The surface covered by the binder was a largely helical patch on a LysR family transcriptional regulator from Candidatus Altarchaeota, where aromatic and small residues lay among acidic side chains. The binder was a nanobody. All structures and binding effects described here were computed, and none was measured.

Target sequence: MKPRARIWIEDRGKPLFGDGKIALLETIEWFGSMNRAAQEFGMSYLHAQKKIKTLEKRLGVKLVETTVGGKHGGGSKLTGKGRRLIKNYKKFRDEVDAVMQKMWDLLLQRRASPSL

Starting nanobody sequence: QVQLQESGGGLVQAGSSLRLACAATGSISSINLMGWYRQAPGKQRGMVAIIVKDYFTNYADSVKGRFTISRDNAKNTVYLQMNSLKPEDTATYYCHAVVKLEGSTSSIPDVYWGQGTQVTVSS

The predicted pose of the binder on its target:
């Protein structure tokens, strides 16, 4: 058995980001393109852009920068703060998962005597 | 370089379950994303479910709560458990993977598609 949870970060009582927005940002970095990342997530470019812009506005920092290259060039990549956000969130997520597993193993499975 | 082998499709009655599997083989350094897309006749190919590394899953609204994607990292295999199938789920289902190849110096990952497996749900 393996414990699972959904986790997200809130600000002023409203969801800010979680696994989904982090995965979208990571995919943007992989492809160097917000449009390509949006396609992988089955959403429109405008929907992906809106999600990222809203996050940037609420954080007060830029996470994605667009490289100007005309009609056939250009793309998107993460800023240094964008990469740091991914790294810090994933470390936070990993530590939470480890604690959940430890608590499950220590408190619940160790009590798997006849009383369960 | 990478091959995606799908299995588990077929013809079933509405309300039935099917489990699709897709194994990725080849010179793979890491798998960034695996997923399932589907295409009905006359429609464009659309996302059904994706799994990003080990931490994030996403589903099309039309299958949410009925379909479950999972991954076996030891086998580089993704599964799609399809419960409560409806005639509207009838389509060719394609495995999809975004991978980094062994020895690649490119920053852009490689994209692969399977041949497709037919799922037909009769009323």
């Amino acid at each position: 058995m393996k414990p699972r949870a959904r986790i997200w970060i809130e600000d002023r009582g409203k969801p800010l980001f979680g696994d989904g927005k982090i995965a979208l940002l990571e995919t943007i970095e992989w492809f160097g393109s917000m449009n390509r990342a949006a396609q992988e997530f089955g959403m429109s470019y405008l929907h992906a852009q809106k999600k990222i812009k809203t996050l940037e506005k609420r954080l007060g920092v830029k996470l994605v920068e667009t490289t100007v290259g005309g009609k056939h060039g250009g793309g998107s990549k993460l800023t240094g703060k964008g990469r740091r956000l991914i790294k810090n969130y994933k470390k936070f997520r990993d530590e939470v998962d480890a604690v959940m597993q430890k608590m499950w193993d220590l408190l619940l499975q160790r009590r798997a005597s006849p009383s369960l | 370089q990478v091959q995606l082998q799908e299995s588990g499709g077929g013809l079933v009655q509405a309300g039935s379950s099917l489990r699709l599997a897709c194994a990725a083989t080849g010179s793979i350094s890491s798998i960034n994303l695996m997923g399932w897309y589907r295409q009905a006749p006359g429609k464009q190919r659309g996302m059904v479910a994706i799994i990003v590394k080990d931490y994030f899953t996403n589903y099309a609204d039309s299958v949410k709560g009925r379909f479950t994607i999972s991954r076996d990292n030891a086998k580089n295999t993704v599964y799609l458990q399809m419960n409560s199938l409806k005639p509207e789920d009838t389509a060719t289902y394609y495995c999809h993977a975004v991978v980094k190849l062994e020895g690649s110096t490119s920053s852009i990952p490689d994209v692969y598609w399977g041949q497709g497996t037919q799922v037909t749900v009769s009323s």

Residues were numbered sequentially along each chain, without an antibody numbering scheme. All replacements were in the nanobody. Each mutant was built from and compared with the reference, the best design up to that point, initially the starting sequence.

In N58→F/V111→A, the original CDR2 asparagine grazed target F41, and the CDR3 valine rested on target F31. The mutant was predicted to roughly preserve affinity and was not retained. F58 packed against target F41, while A111 left target F31 and only brushed target R36, so a gain may have offset a loss.

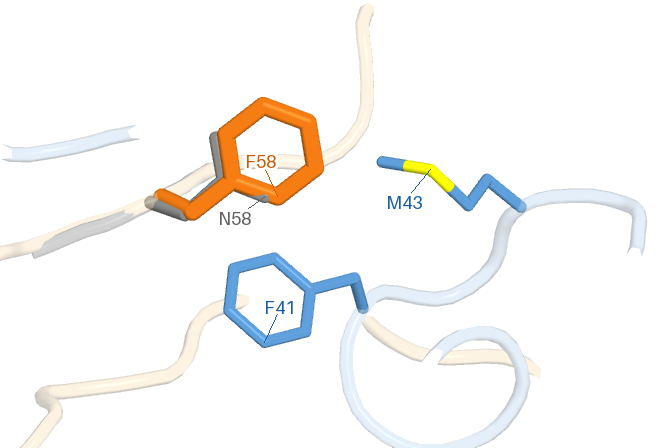
N58→F beside target F41 and M43, with the old side chain gray, the new one orange and target residues blue. Only one of the repeated predictions is pictured each time, with dashes for its possible hydrogen bonds; the text counts only contacts that most of the models share.

K100→Q/E102→P replaced two charged CDR3 residues that had no persistent target contact. Predicted binding stayed about where it was, and the reference stood. Neither new residue engaged the target, which probably explained the tolerance, although binder H96 lost its packing against target E40.

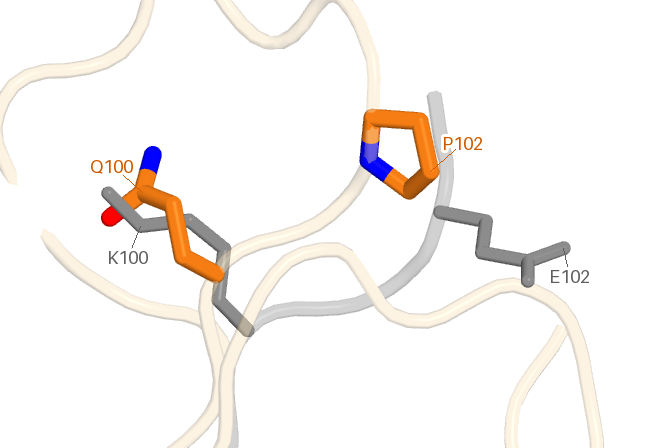
K100→Q/E102→P, with no target residue near enough to be drawn.

K53→T/F56→L altered CDR2. K53 lay against target E26 and W30, forming a salt bridge with the former but sitting near the like charge of target K90. F56 covered target D19, G20, A23 and F41. Judged against the reference, the modelled hold was far looser. No reliable pose emerged. Leucine may have covered that patch less well than a flat ring, but the two replacements were not separated.

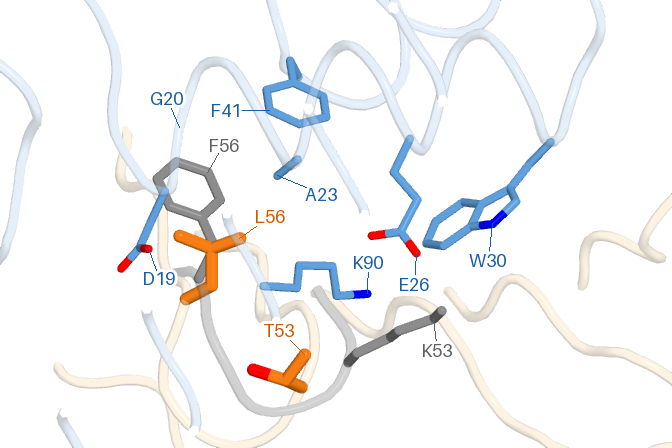
K53→T/F56→L overlaid on the reference pose, near target A23, E26, W30 and F41.

I50→V/F56→W shortened a CDR2 isoleucine that leaned on target F41 and enlarged the ring over target G20 and A23. The prediction was for greatly weakened binding. V50 only skimmed target E40 and F41. W56 kept the old partners, but binder K53 and Y55 lost packing on target W30 and A23, respectively, suggesting that the altered volumes shifted the loop.

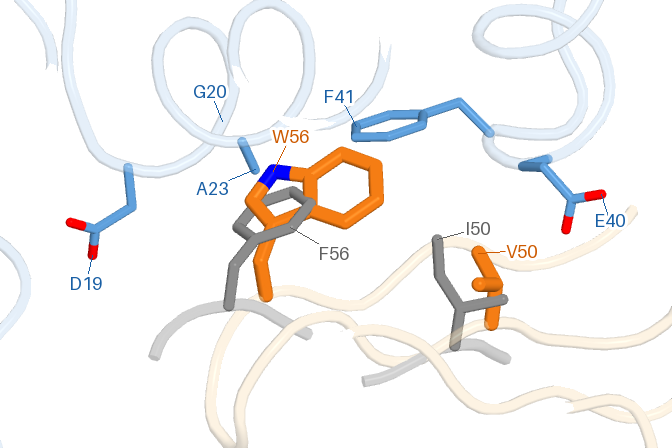
I50→V/F56→W with target D19, G20, A23, E40 and F41.

V52→F/Y55→D changed a CDR2 valine touching target A23 and W30, and a tyrosine that lay on target D19 and A23 and hydrogen-bonded to target E26. Computed affinity decreased sharply. The complex could not be modelled confidently, but exchanging a ring for a carboxylate between two acidic target residues was a plausible cause.

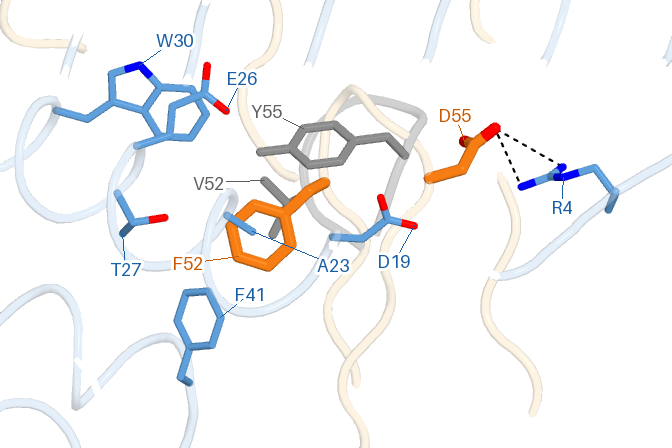
V52→F/Y55→D near target D19, A23, E26 and W30.

In N32→A/N58→E, the CDR1 asparagine had contacted target W30, and the CDR2 asparagine had just reached target F41. The pair was predicted to reduce affinity. A32 and E58 made much the same contacts, leaving the loss unexplained, although added negative charge near an acidic surface may have contributed.

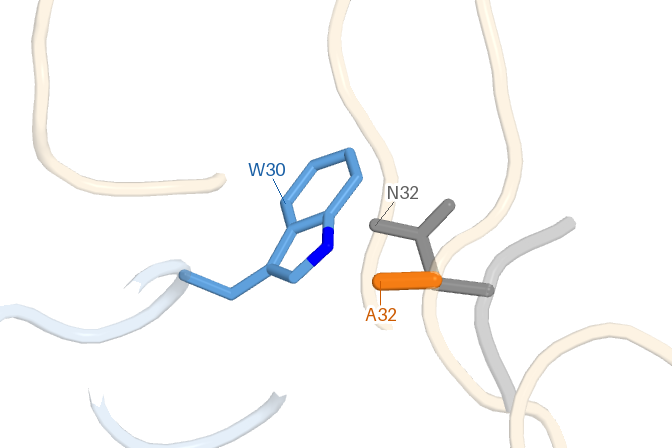
N32→A beside target W30.

F56→E/I108→V removed the ring covering target G20, A23 and F41 and trimmed a CDR3 residue in glancing contact with target W30. Predicted binding became much worse, with no dependable pose. A carboxylate was probably ill suited to the largely nonpolar patch beneath binder position 56.

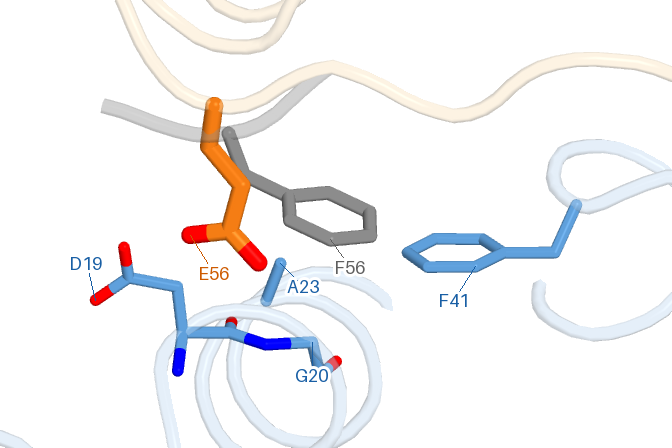
F56→E overlaid on the reference pose, with target D19, G20, A23 and F41.

Y55→L/F56→Y changed both CDR2 rings lying over target D19 and A23. The expected hold was far looser than that of the reference, and the binding mode was uncertain. Leucine could supply neither a ring nor the hydrogen bond to target E26, and the added hydroxyl on Y56 may have been hard to accommodate.

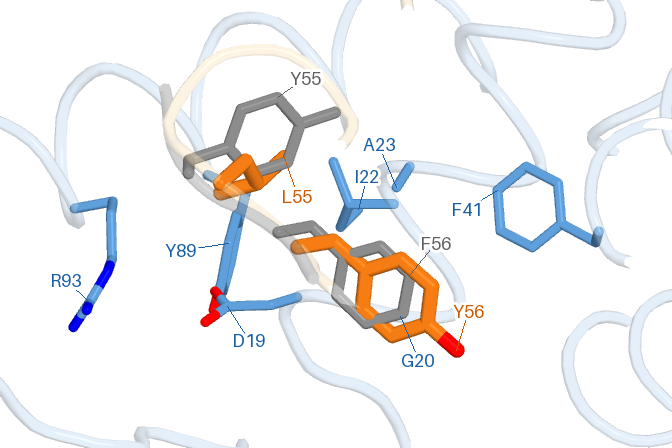
Y55→L/F56→Y near target D19, G20, I22, A23 and F41.

Y55→E/F56→R put charges in place of the same rings, which also reached target E26 and F41, respectively. Binding was computed to weaken greatly, and no trustworthy pose resulted. Lost aromatic packing and the cost of burying charges were likely contributors.

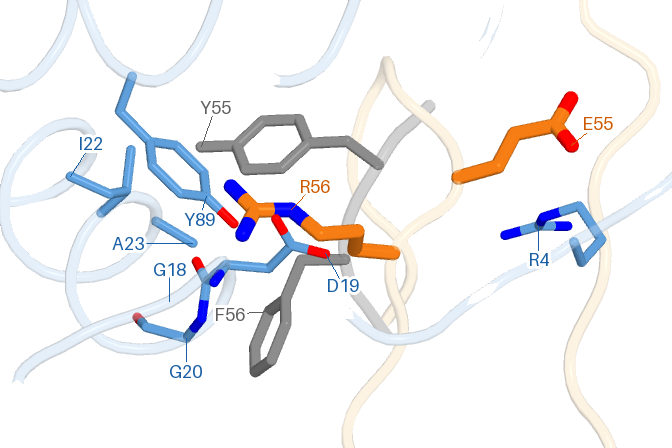
Y55→E/F56→R overlaid on the reference pose, near target D19, G20, I22 and A23.

V52→Y/Y55→F enlarged the valine beside target A23 and W30 and deleted the hydroxyl bonded to target E26. Predicted affinity approximately matched the reference, which was kept. Y52 retained the valine's partners and hydrogen-bonded to target E26, while F55 packed against target D19 and R93. Binder K53 lost its salt bridge, and binder H96 its packing on target E40. The new bond may have compensated, with phenylalanine preserving a useful ring.

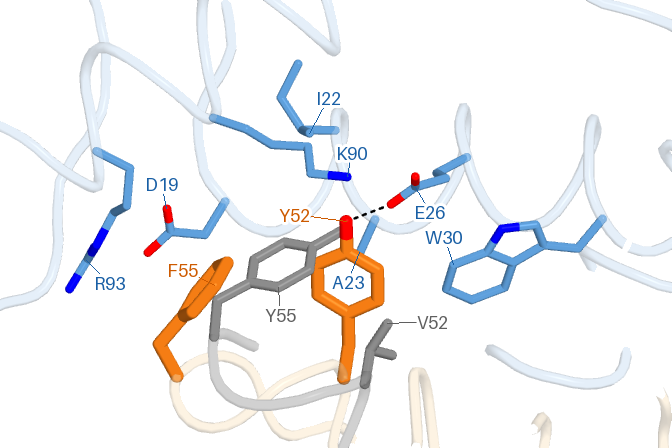
V52→Y/Y55→F near target D19, A23, E26, W30 and R93.

L33→F/Y55→E replaced a CDR1 leucine that grazed target E40 and the tyrosine contacting target D19, A23 and E26. It was predicted to reduce affinity severely. New contacts could not be assigned, but repulsion between E55 and the target's acids was a reasonable suspect.

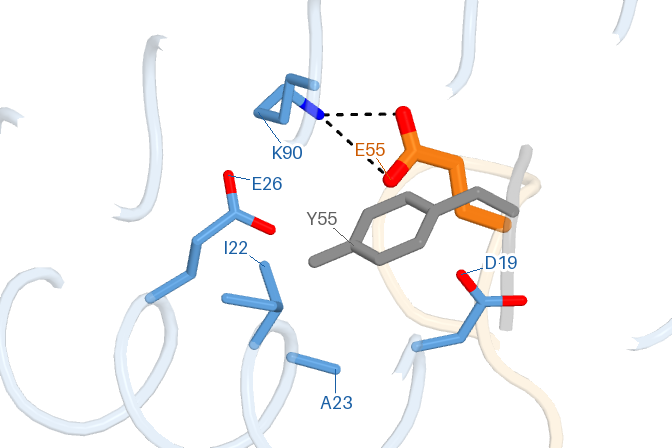
Y55→E near target D19, I22, A23 and E26.

L33→F/Y55→V repeated the change beside target E40 and put an uncharged residue in place of the tyrosine bonded to target E26. Modelled binding again became much worse, without a reliable pose. Repulsion could not explain this result; the missing ring at binder position 55 or the shared F33 might have.

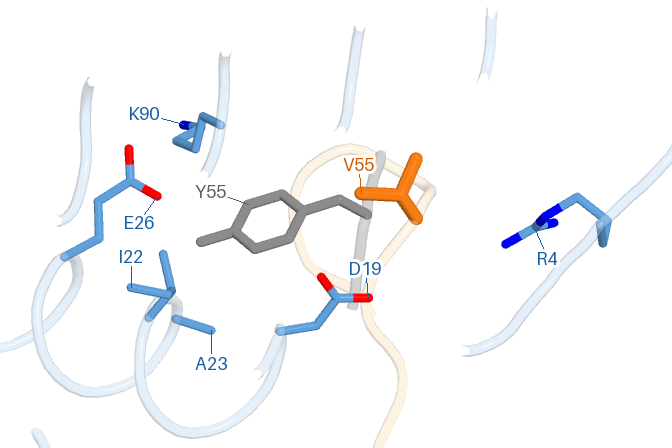
Y55→V overlaid on the reference pose, near target D19, I22, A23 and E26.

E102→P/P109→G altered CDR3, where the glutamate had no lasting contact and the proline rested on target W30. The predicted hold was firmer, and this mutant became the reference. G109 formed a backbone-to-backbone hydrogen bond with target W30. Binder S107 gained a hydrogen bond to target E29, and binder Y55 one to the backbone of target A23. In the framework, Y37 gained packing on target E40, while M47 lost it on target G42. Unlike proline, glycine has a backbone NH to donate, and E102→P had appeared in a neutral mutant, so P109→G was the likelier cause, though it was not tested alone.

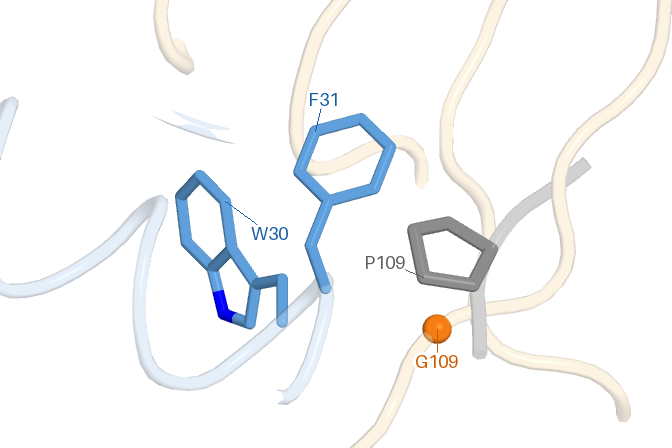
P109→G beside target W30 and F31.

K53→V/F56→R removed the lysine paired with target E26 and the ring over target G20, A23 and F41. The calculation indicated much weaker binding than for the new reference and gave no secure pose. As in every earlier mutant lacking F56, disturbed packing there was a possible reason.

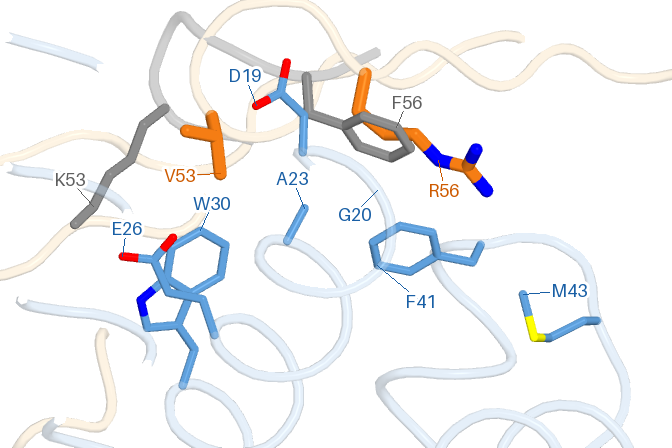
K53→V/F56→R near target A23, E26, W30 and F41.

V52→P/S107→D replaced the valine against target A23 and W30 and the CDR3 serine bonded to target E29. Expected affinity fell steeply, and the pose was unresolved. Proline may have distorted CDR2, or aspartate may have repelled target E29.

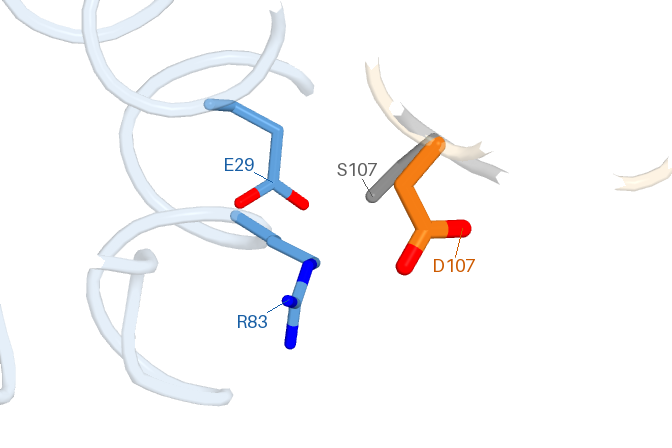
S107→D overlaid on the reference pose, with target E29 and R83.

K53→E/I108→L reversed the charge of the lysine that bridged to target E26 near target K90, and changed the isoleucine that by then packed against target G32. The mutant was predicted to enhance affinity and became the reference. E53 stayed on target W30 and formed a salt bridge with target K90, though it lay near the like charge of target E26. L108 lightly touched target residues E29 to G32. Binder Y55 gained packing on target R93, and binder S107 lost its hydrogen bond. Target K90 may have been the better charge partner, but neither replacement was isolated.

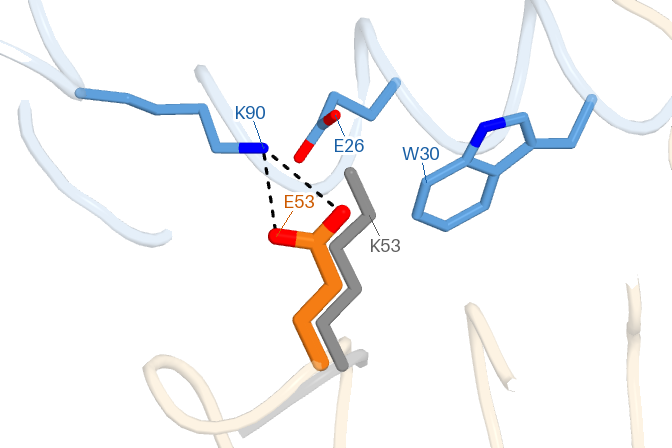
K53→E with target E26, W30 and K90.

The best design overall therefore carried K53→E/E102→P/I108→L/P109→G. It was predicted to bind far better than the starting nanobody, through a confidently modelled interface.

Final nanobody sequence: QVQLQESGGGLVQAGSSLRLACAATGSISSINLMGWYRQAPGKQRGMVAIIVEDYFTNYADSVKGRFTISRDNAKNTVYLQMNSLKPEDTATYYCHAVVKLPGSTSSLGDVYWGQGTQVTVSS

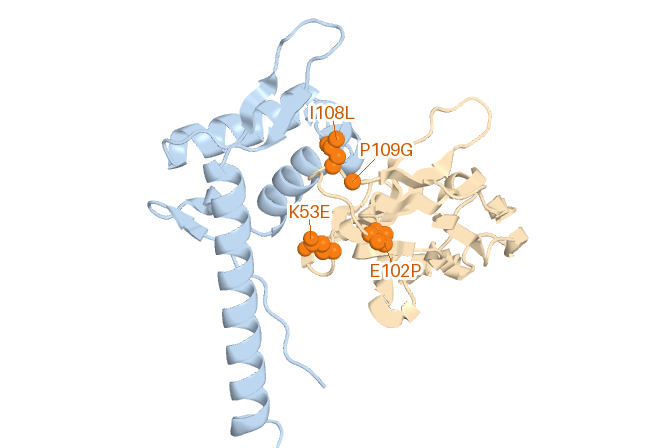
The final complex, with the target pale blue, the binder pale orange and side chains differing from the start as orange spheres.

Overall, the predictions favored two adjacent aromatic residues in CDR2: phenylalanine at 56 over target G20, A23 and F41, and tyrosine at 55 reaching target D19 and E26. Phenylalanine at 55 was tolerated alongside V52→Y. Around target W30, they favored binder G109, with its backbone free to hydrogen-bond, and binder E53, paired with target K90, although each arrived with a second replacement. Nonpolar binder residues completed the interface, with I50 on target F41, V52 on target A23 and W30, and V98 and V111 on target F31, while binder Y37 and H96 hydrogen-bonded to target E40. On the evidence of paired replacements, the predictions argued against replacing F56, removing the ring at 55, or combining proline at 52 with aspartate at 107, and against adding acidic side chains without a basic partner on the target.